The target is a nuclear transport factor 2 family protein from Oscillospiraceae, possibly just one domain of it.

Target sequence: MHDILLAREKQFFVRVYTSDRSWLETVLHRDFLECGSSGRLFGREDTIQSLLALTGDRDITIYNYRCSALGPGCWLVNYMTGMGEDWYYRTSIWVGQAAPQLRFHQASRLVKRGMPTTY

Starting nanobody, numbered sequentially: QVQLQESGGGLVQPGGSLTLSCAASGYTEDIFEYGWFRQAPGKENEGVAAITVSSGYTTYADSVKGRFTISRDNAKDTVYLRMNSLKPEDTAIYYCASTDDAGLHYEAYVYWGQGTQVTVSS

In silico complex, binder last:
Amino acid sequence: MHDILLAREKQFFVRVYTSDRSWLETVLHRDFLECGSSGRLFGREDTIQSLLALTGDRDITIYNYRCSALGPGCWLVNYMTGMGEDWYYRTSIWVGQAAPQLRFHQASRLVKRGMPTTY
Amino acid sequence: QVQLQESGGGLVQPGGSLTLSCAASGYTEDIFEYGWFRQAPGKENEGVAAITVSSGYTTYADSVKGRFTISRDNAKDTVYLRMNSLKPEDTAIYYCASTDDAGLHYEAYVYWGQGTQVTVSS
């Protein structure tokens, strides 16, 4: 599951996946919720519309990726992303045994980043 | 609050050029990305180009690559879209948008201008 969910998180940087509404509906849980780095809440349809509108691939590297099982069919994912001076600590909750779906995502703006490890 | 004001729209012949400007005012300290979007009559809103504030990284829709250039003034708070080799298909209302909110690997554009019309015809 560790490598599968890492690949899923990376697919959100790539327009081949984010421009495909069927893929988005497959990977996003029907009750998906996210909190952006400003503290705004976005629901599933808001997130789908934003991803569909992306202009191109994002050159974003994942640092310090961790994946922990919280119980049957529930995973906690944590990592850092950044570009220039804009760095974020990210939390994802994935649910489902055979076909995990993203249930929750939150980004928090980092004041000072640690020593990142790429994945 | 952030206010965005577009300018530079107009009527231009096919093959012509036009530069759009977007002036940002208000509390802009947390803005980390600006984007240009467009909407043609009867069509969905389409992302055109985006630029990050701190690194200057740019992205473009496939339909405009090689023809359009997004840039930002080093004095900041003004973003440009230089449009070359314009086609009738580029006819749309063009919107400037910006974000201070990083979501799931996308930018939640929350501040929008009122738009400027670009018309490409003979």
């Amino acid at each position: 599951m560790h490598d599968i969910l890492l690949a899923r998180e990376k697919q959100f940087f790539v327009r081949v996946y984010t421009s495909d509404r069927s893929w988005l509906e497959t990977v996003l849980h029907r009750d998906f919720l996210e909190c952006g780095s400003s503290g705004r809440l976005f629901g599933r349809e808001d997130t789908i519309q934003s991803l569909l509108a992306l202009t191109g691939d994002r050159d974003i590297t994942i640092y310090n990726y961790r994946c922990s099982a919280l119980g049957p069919g529930c995973w906690l994912v944590n990592y850092m992303t950044g570009m220039g001076e804009d760095w974020y600590y990210r939390t994802s909750i994935w649910v489902g045994q055979a076909a995990p779906q993203l249930r929750f995502h939150q980004a928090s703006r980092l004041v000072k980043r640690g020593m990142p490890t790429t994945y | 609050q952030v206010q965005l004001q577009e300018s530079g729209g107009g009527l231009v012949q096919p093959g012509g050029s036009l530069t759009l400007s977007c002036a940002a005012s208000g509390y802009t300290e947390d803005i980390f990305e600006y984007g240009w979007f467009r909407q043609a009559p009867g069509k969905e809103n389409e992302g055109v180009a985006a630029i990050t504030v701190s690194s200057g990284y740019t992205t473009y829709a496939d339909s405009v690559k090689g023809r359009f250039t997004i840039s930002r003034d080093n004095a900041k708070d003004t973003v440009y879209l230089r449009m070359n080799s314009l086609k009738p298909e580029d006819t749309a209302i063009y919107y400037c948008a910006s974000t201070d909110d990083a979501g799931l690997h996308y930018e939640a554009y929350v501040y929008w201008g009122q738009g400027t019309q670009v018309t490409v015809s003979s």

All structures and binding outcomes here are computed predictions, not measurements.

The first candidate swaps the binder's aspartate 100 to asparagine, in CDR3, where the aspartate forms a salt bridge with target Arg40. The predicted result is a setback. The model cannot place this variant reliably, but since the swap keeps the shape and removes the charge, the charge probably matters.

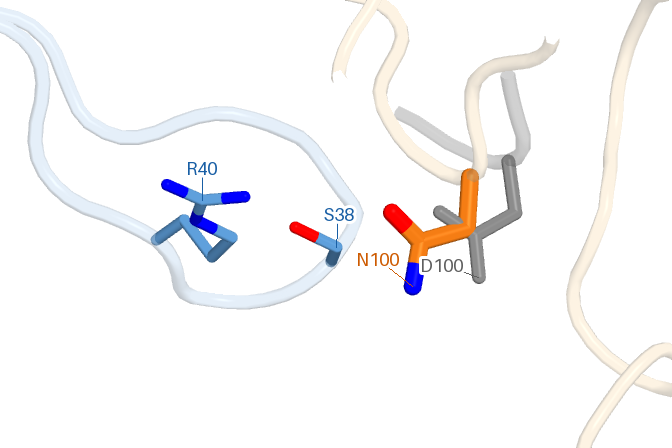
Aspartate 100 to asparagine near target Ser38 and Arg40, with the old side chain gray, the new one orange and target residues blue. The close-ups each come from a single predicted structure, whose polar contacts are dashed; the text counts only contacts that most of the models share.

The next candidate pairs that swap with serine 55 to glycine in CDR2, where the serine rests against target Met83. Affinity will probably decrease. The pose is again uncertain, and the missing charge could suffice to explain the loss.

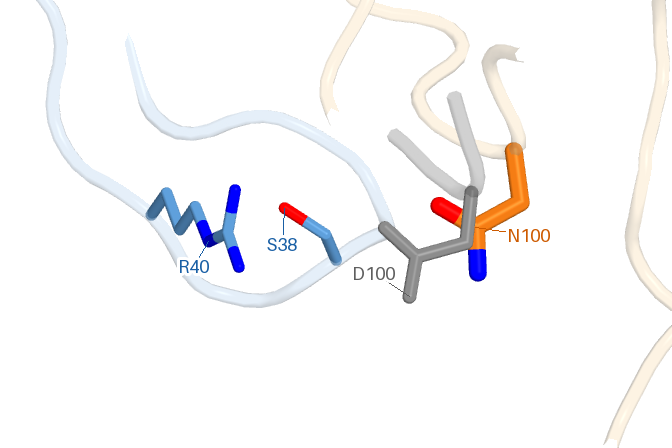
Aspartate 100 to asparagine, with target Ser38 and Arg40.

In CDR3, histidine 105 to lysine replaces a ring that lies against target Phe12, Phe13, Tyr79 and Arg90 and hydrogen bonds to Tyr79. In this model, binding appears weaker. No trustworthy pose emerges, though a flexible cation seems ill suited to aromatic surroundings beside an arginine.

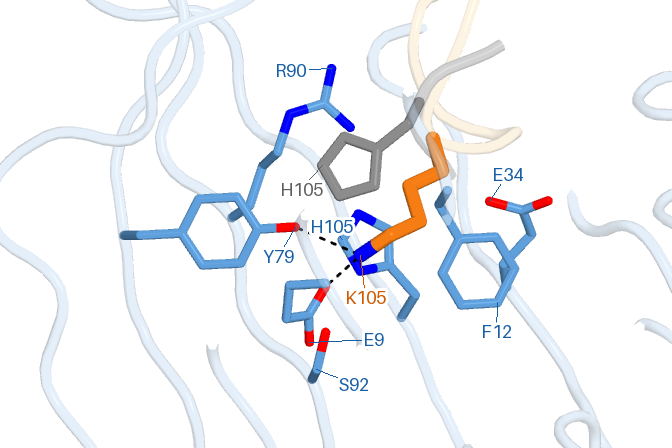
Histidine 105 to lysine, with target Phe12, Tyr79 and Arg90.

Glutamate 33 to glutamine in CDR1 comes with aspartate 100 to glycine and leucine 104 to tyrosine. Glu33 grazes target Arg58, Asp100 pairs with Arg40, and Leu104 nestles among the target's Phe12, Leu102 and His105. The prediction is a large setback, with no dependable pose. Lost charge and a crowded pocket are both plausible causes.

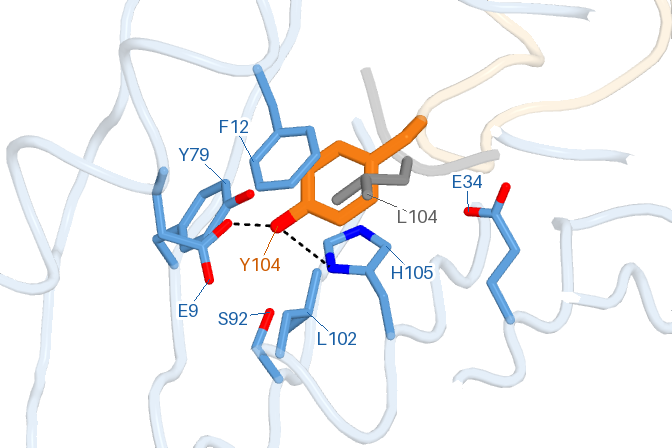
Leucine 104 to tyrosine, with target Phe12, Leu102 and His105.

Another candidate combines aspartate 101 to serine, glycine 103 to alanine and leucine 104 to methionine. Asp101 hydrogen bonds to target Ser37 and Ser38 and pairs with Arg40, Gly103's backbone binds Arg90, and Leu104 occupies the Phe12 pocket. Affinity is expected to fall. The placement is unreliable, so Asp101's lost polar network is only a suspect.

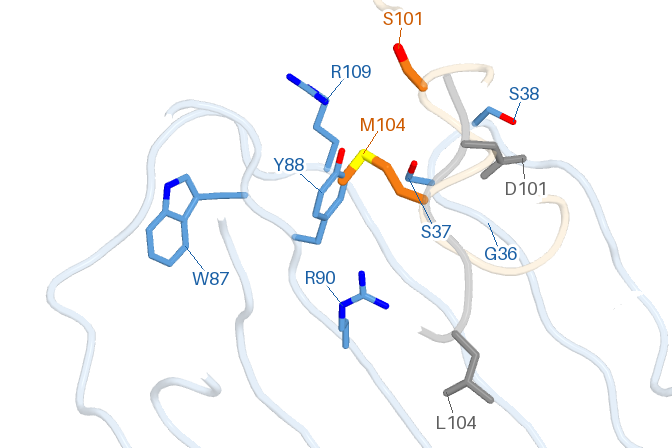
Leucine 104 to methionine and aspartate 101 to serine, laid onto the baseline pose, with target Ser37, Ser38 and Arg90.

Threonine 52 to valine in CDR2 joins glycine 103 to serine and tyrosine 106 to glutamate. Thr52 brushes target Met83, Gly103 holds Arg90, and Tyr106 hydrogen bonds to Glu34 while covering Thr47, Ser50, Leu51 and Leu54. The modelled binder appears far worse and has no settled pose. An acid beside target Glu34 might be repelled, but the swaps cannot be separated.

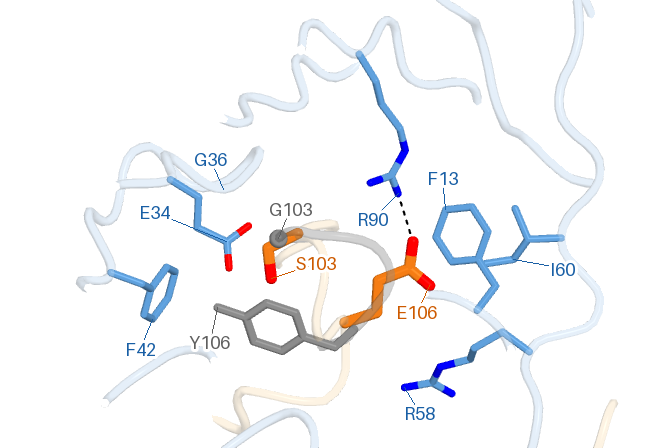
Tyrosine 106 to glutamate and glycine 103 to serine, with target Glu34, Phe42 and Arg90.

Next come leucine 104 to isoleucine, in the Phe12 pocket, and glutamate 107 to glycine, which removes a salt bridge to target Arg58. Together they are a predicted improvement and become the baseline. Ile104 keeps the pocket contacts and the backbone hydrogen bond to target Glu34, adding packing against that residue. Gly107 hardly contacts anything, but the backbone of binder Tyr106 now binds Arg58, and binder Phe32 reaches target Met83. Glycine may let the loop resettle, though either swap could be responsible.

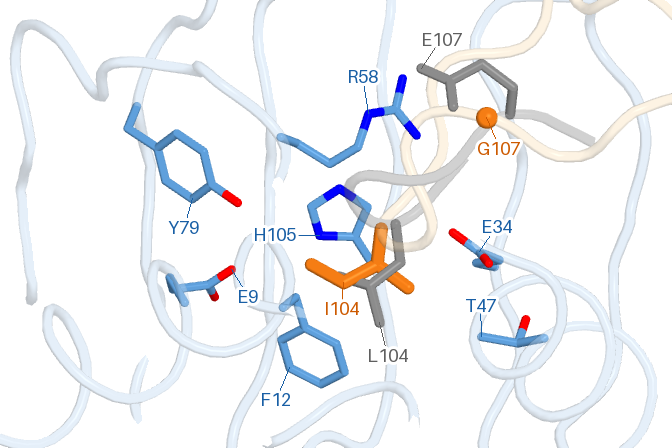
Leucine 104 to isoleucine and glutamate 107 to glycine, with target Phe12, Glu34 and Arg58.

Outside CDR3, a candidate swaps aspartate 30 to asparagine, serine 54 to lysine and threonine 59 to tryptophan. Asp30 skims target Arg109, Ser54 skims Met83 and Gly84, and Thr59 sits against Thr55 and Gly56, hydrogen bonding to Thr55. Affinity will probably drop. Lys54 gains a salt bridge to target Asp86 but approaches the like charge of Arg113, while Trp59 trades the threonine's contacts for Arg58. Either the repulsion or the lost hydrogen bond could be costly.

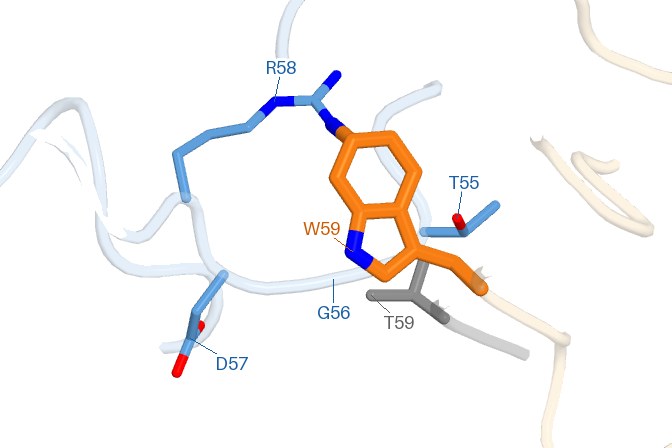
Threonine 59 to tryptophan, with target Thr55, Gly56 and Arg58.

Alanine 108 to leucine enlarges a CDR3 side chain that touches target Phe42. In this model the binder appears better, and Leu108 enters the baseline. It still meets Phe42, probably covering more of the ring. Binder Gly47, in the framework, gains a backbone hydrogen bond to target Ala53, and binder His105 bonds to Ser50, although Asp101 loses its salt bridge to Arg40.

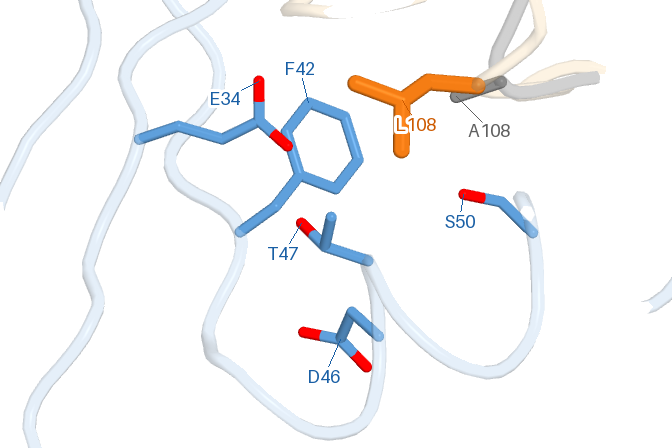
Alanine 108 to leucine, with target Phe42, Thr47 and Ser50.

Alanine 102 to histidine is then paired with tyrosine 106 to aspartate. Ala102 touches target Tyr88 and binds Ser37 and Arg90 through its backbone. Tyr106 has shifted since the start, and now lies against target Ile60, Thr81, Met83, Tyr88 and Arg90. The predicted change is neutral, so the baseline stays. His102 hydrogen bonds to Tyr88 and Asp106 forms a salt bridge with Arg90, gains that perhaps just offset the lost tyrosine packing.

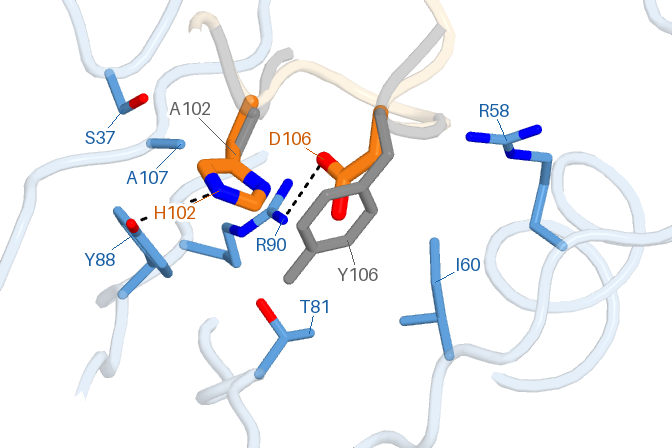
Tyrosine 106 to aspartate and alanine 102 to histidine, with target Ile60, Tyr88 and Arg90.

With alanine 102 to histidine alone, beside target Ser37 and Tyr88, affinity will probably fall sharply. The histidine again bonds to Tyr88, but binder Tyr106 loses both its contact with that residue and its backbone bond to Arg58. The two binder rings seem to compete for space.

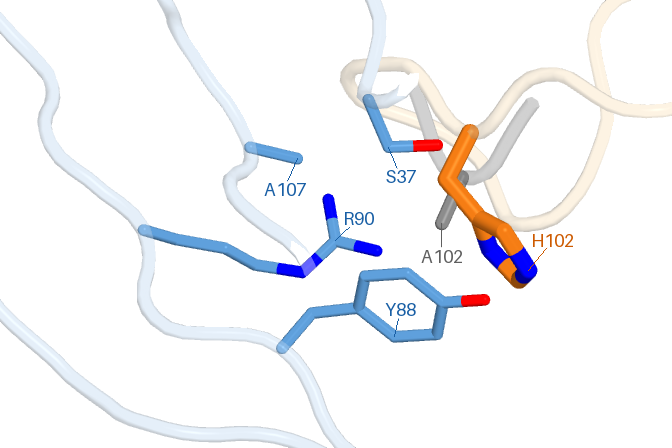
Alanine 102 to histidine, with target Ser37, Tyr88 and Arg90.

Glycine 107 to valine adds bulk where the binder only brushes target Ser50, Leu54 and Arg58. The modelled binder appears worse. Valine makes little contact, and the backbones of binder His105 and Tyr106 both release Arg58, suggesting that this turn benefits from glycine's freedom.

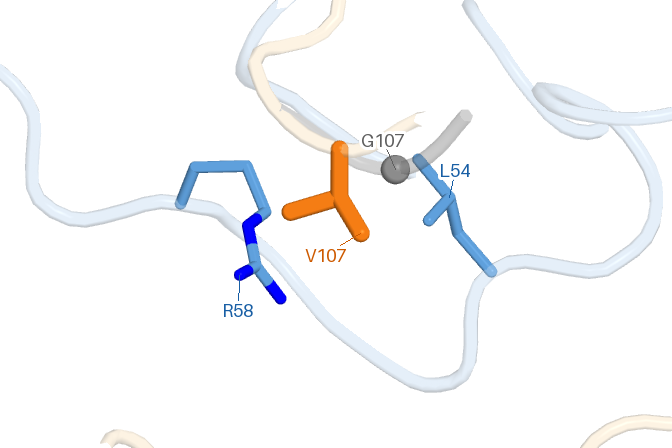
Glycine 107 to valine, with target Leu54 and Arg58.

Alanine 102 to histidine, by target Tyr88, returns with glycine 103 to serine, whose backbone binds target Arg90. The prediction is a setback, though milder than for histidine alone. Ser103 keeps the backbone bond, while binder Tyr106 slips off target Thr81, so the rings may still be crowded.

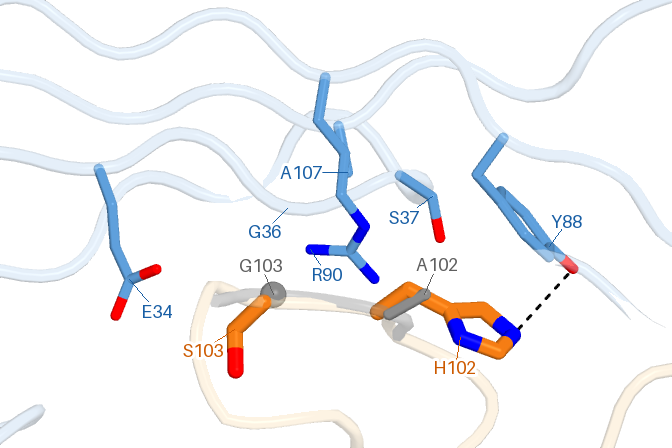
Alanine 102 to histidine and glycine 103 to serine, with target Ser37, Tyr88 and Arg90.

With glycine 103 to glutamine, at that same link to Arg90, affinity is expected to decrease greatly. Glutamine keeps the link and reaches target Glu34 and Phe42, yet binder Phe32, Gly47 and Thr59 lose contacts. The long side chain may tilt the whole nanobody.

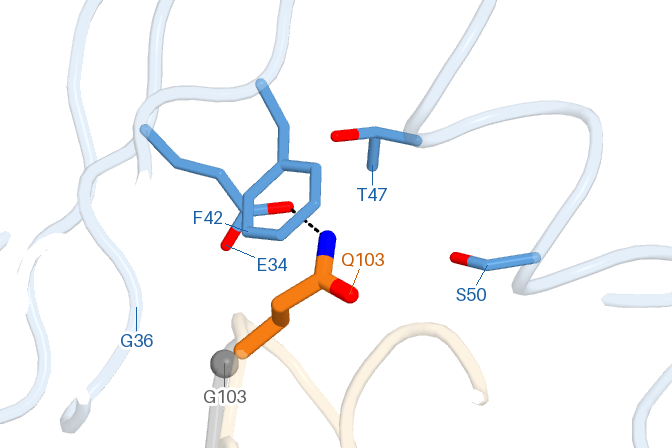
Glycine 103 to glutamine, with target Glu34, Gly36 and Phe42.

A further candidate unites alanine 102 to histidine, glycine 103 to serine and tyrosine 106 to aspartate, all at positions contacting target Arg90. In this model the binder appears better, and all three swaps join the baseline. His102 bonds to target Ser37 and Tyr88, Asp106 pairs with Arg90, and Asp101 regains Arg40. The smaller aspartate probably makes room for histidine. Serine separates this candidate from the neutral pair, but its backbone bond to Arg90 is unchanged, so its contacts do not explain the benefit.

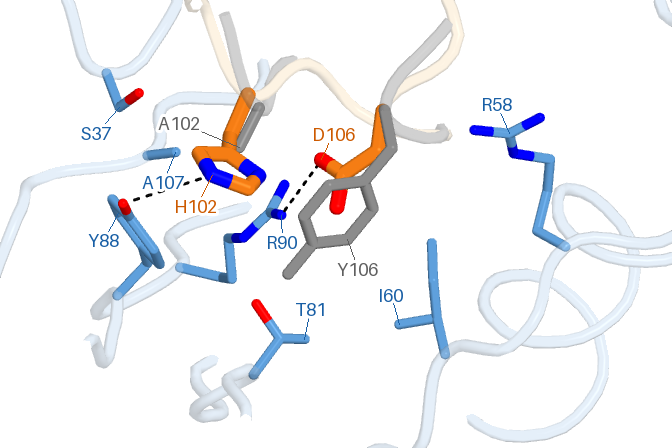
Tyrosine 106 to aspartate and alanine 102 to histidine, with target Ser37, Arg58, Tyr88 and Arg90.

Threonine 59 to serine and aspartate 100 to leucine alter the contacts with target Thr55 and Arg40, respectively. The predicted setback is large, and the pose is unresolved. Thr59's methyl group may count, but every candidate lacking Asp100 has scored below its baseline, which points to the charge.

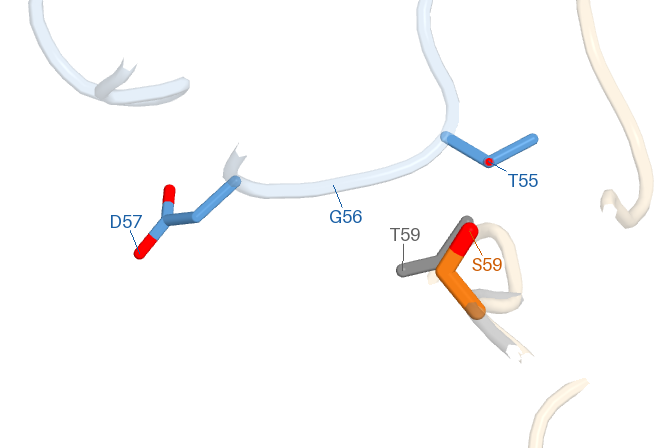
Threonine 59 to serine, laid onto the baseline pose, with target Thr55, Gly56 and Asp57.

Histidine 105 to arginine accompanies valine 110 to phenylalanine and tyrosine 111 to lysine. Binder His105 now lies along target Ser50, Leu51 and Leu54, Val110 touches Arg40 and Phe42, and Tyr111 hydrogen bonds to Arg40. Affinity will probably fall steeply. Without a credible pose, I can only suspect the added positive charges near target Arg40 and Arg58.

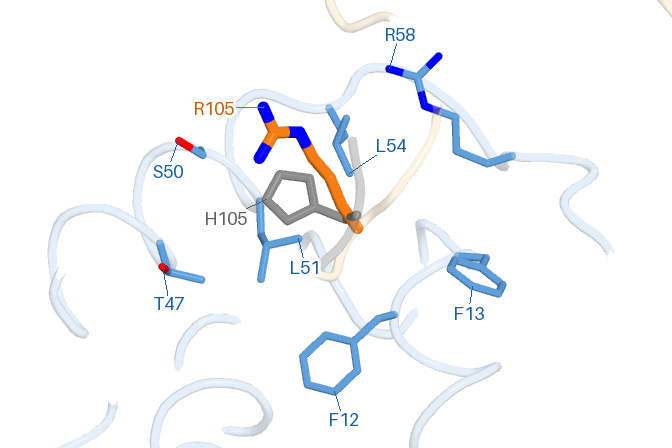
Histidine 105 to arginine, with target Ser50, Leu51, Leu54 and Arg58.

Histidine 102 to tryptophan enlarges the ring that sits against target Ser37 and Tyr88. The modelled binder appears much worse and cannot be positioned with confidence. The indole is probably too big for this space.

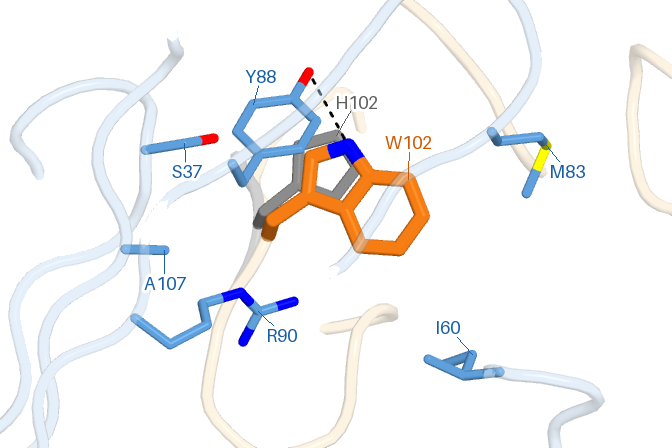
Histidine 102 to tryptophan, with target Ser37, Tyr88 and Arg90.

The best design therefore carries His102, Ser103, Ile104, Asp106, Gly107 and Leu108. It is predicted to bind far better than the start, with a confidently modelled interface.

Final sequence: QVQLQESGGGLVQPGGSLTLSCAASGYTEDIFEYGWFRQAPGKENEGVAAITVSSGYTTYADSVKGRFTISRDNAKDTVYLRMNSLKPEDTAIYYCASTDDHSIHDGLYVYWGQGTQVTVSS

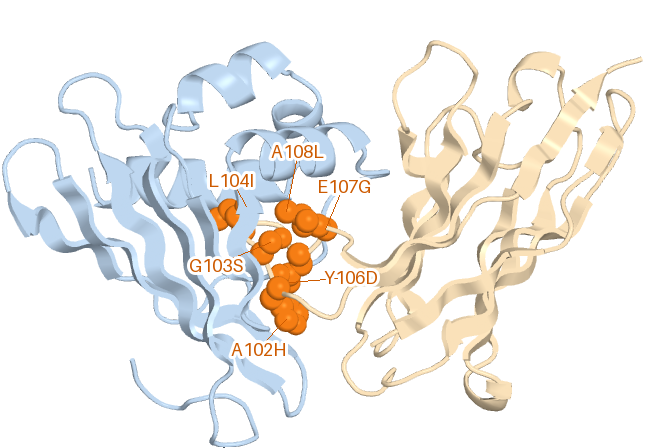
The final complex, with the target pale blue, the binder pale orange and side chains that differ from the start as orange spheres.

For this target, the predictions favor an acidic CDR3 with well-fitted hydrophobic anchors. Binder Asp100 and Asp101 face target Arg40 and the Ser37–Ser38 loop. Isoleucine at binder position 104 suits the Phe12 pocket, and leucine at 108 suits Phe42. Binder His105 lies along the helix bearing target Leu51, with Gly107 apparently allowing the backbone to reach Arg58. Around target Tyr88 and Arg90, the binder's His102, Ser103 and Asp106 are favored as a set. Outside CDR3, the best design keeps Thr59 against target Thr55.

The predictions argue against neutralizing binder position 100, putting lysine or arginine at 105, or introducing tryptophan at 102, glutamine at 103 or valine at 107. They also disfavor histidine at 102 while tyrosine remains at 106.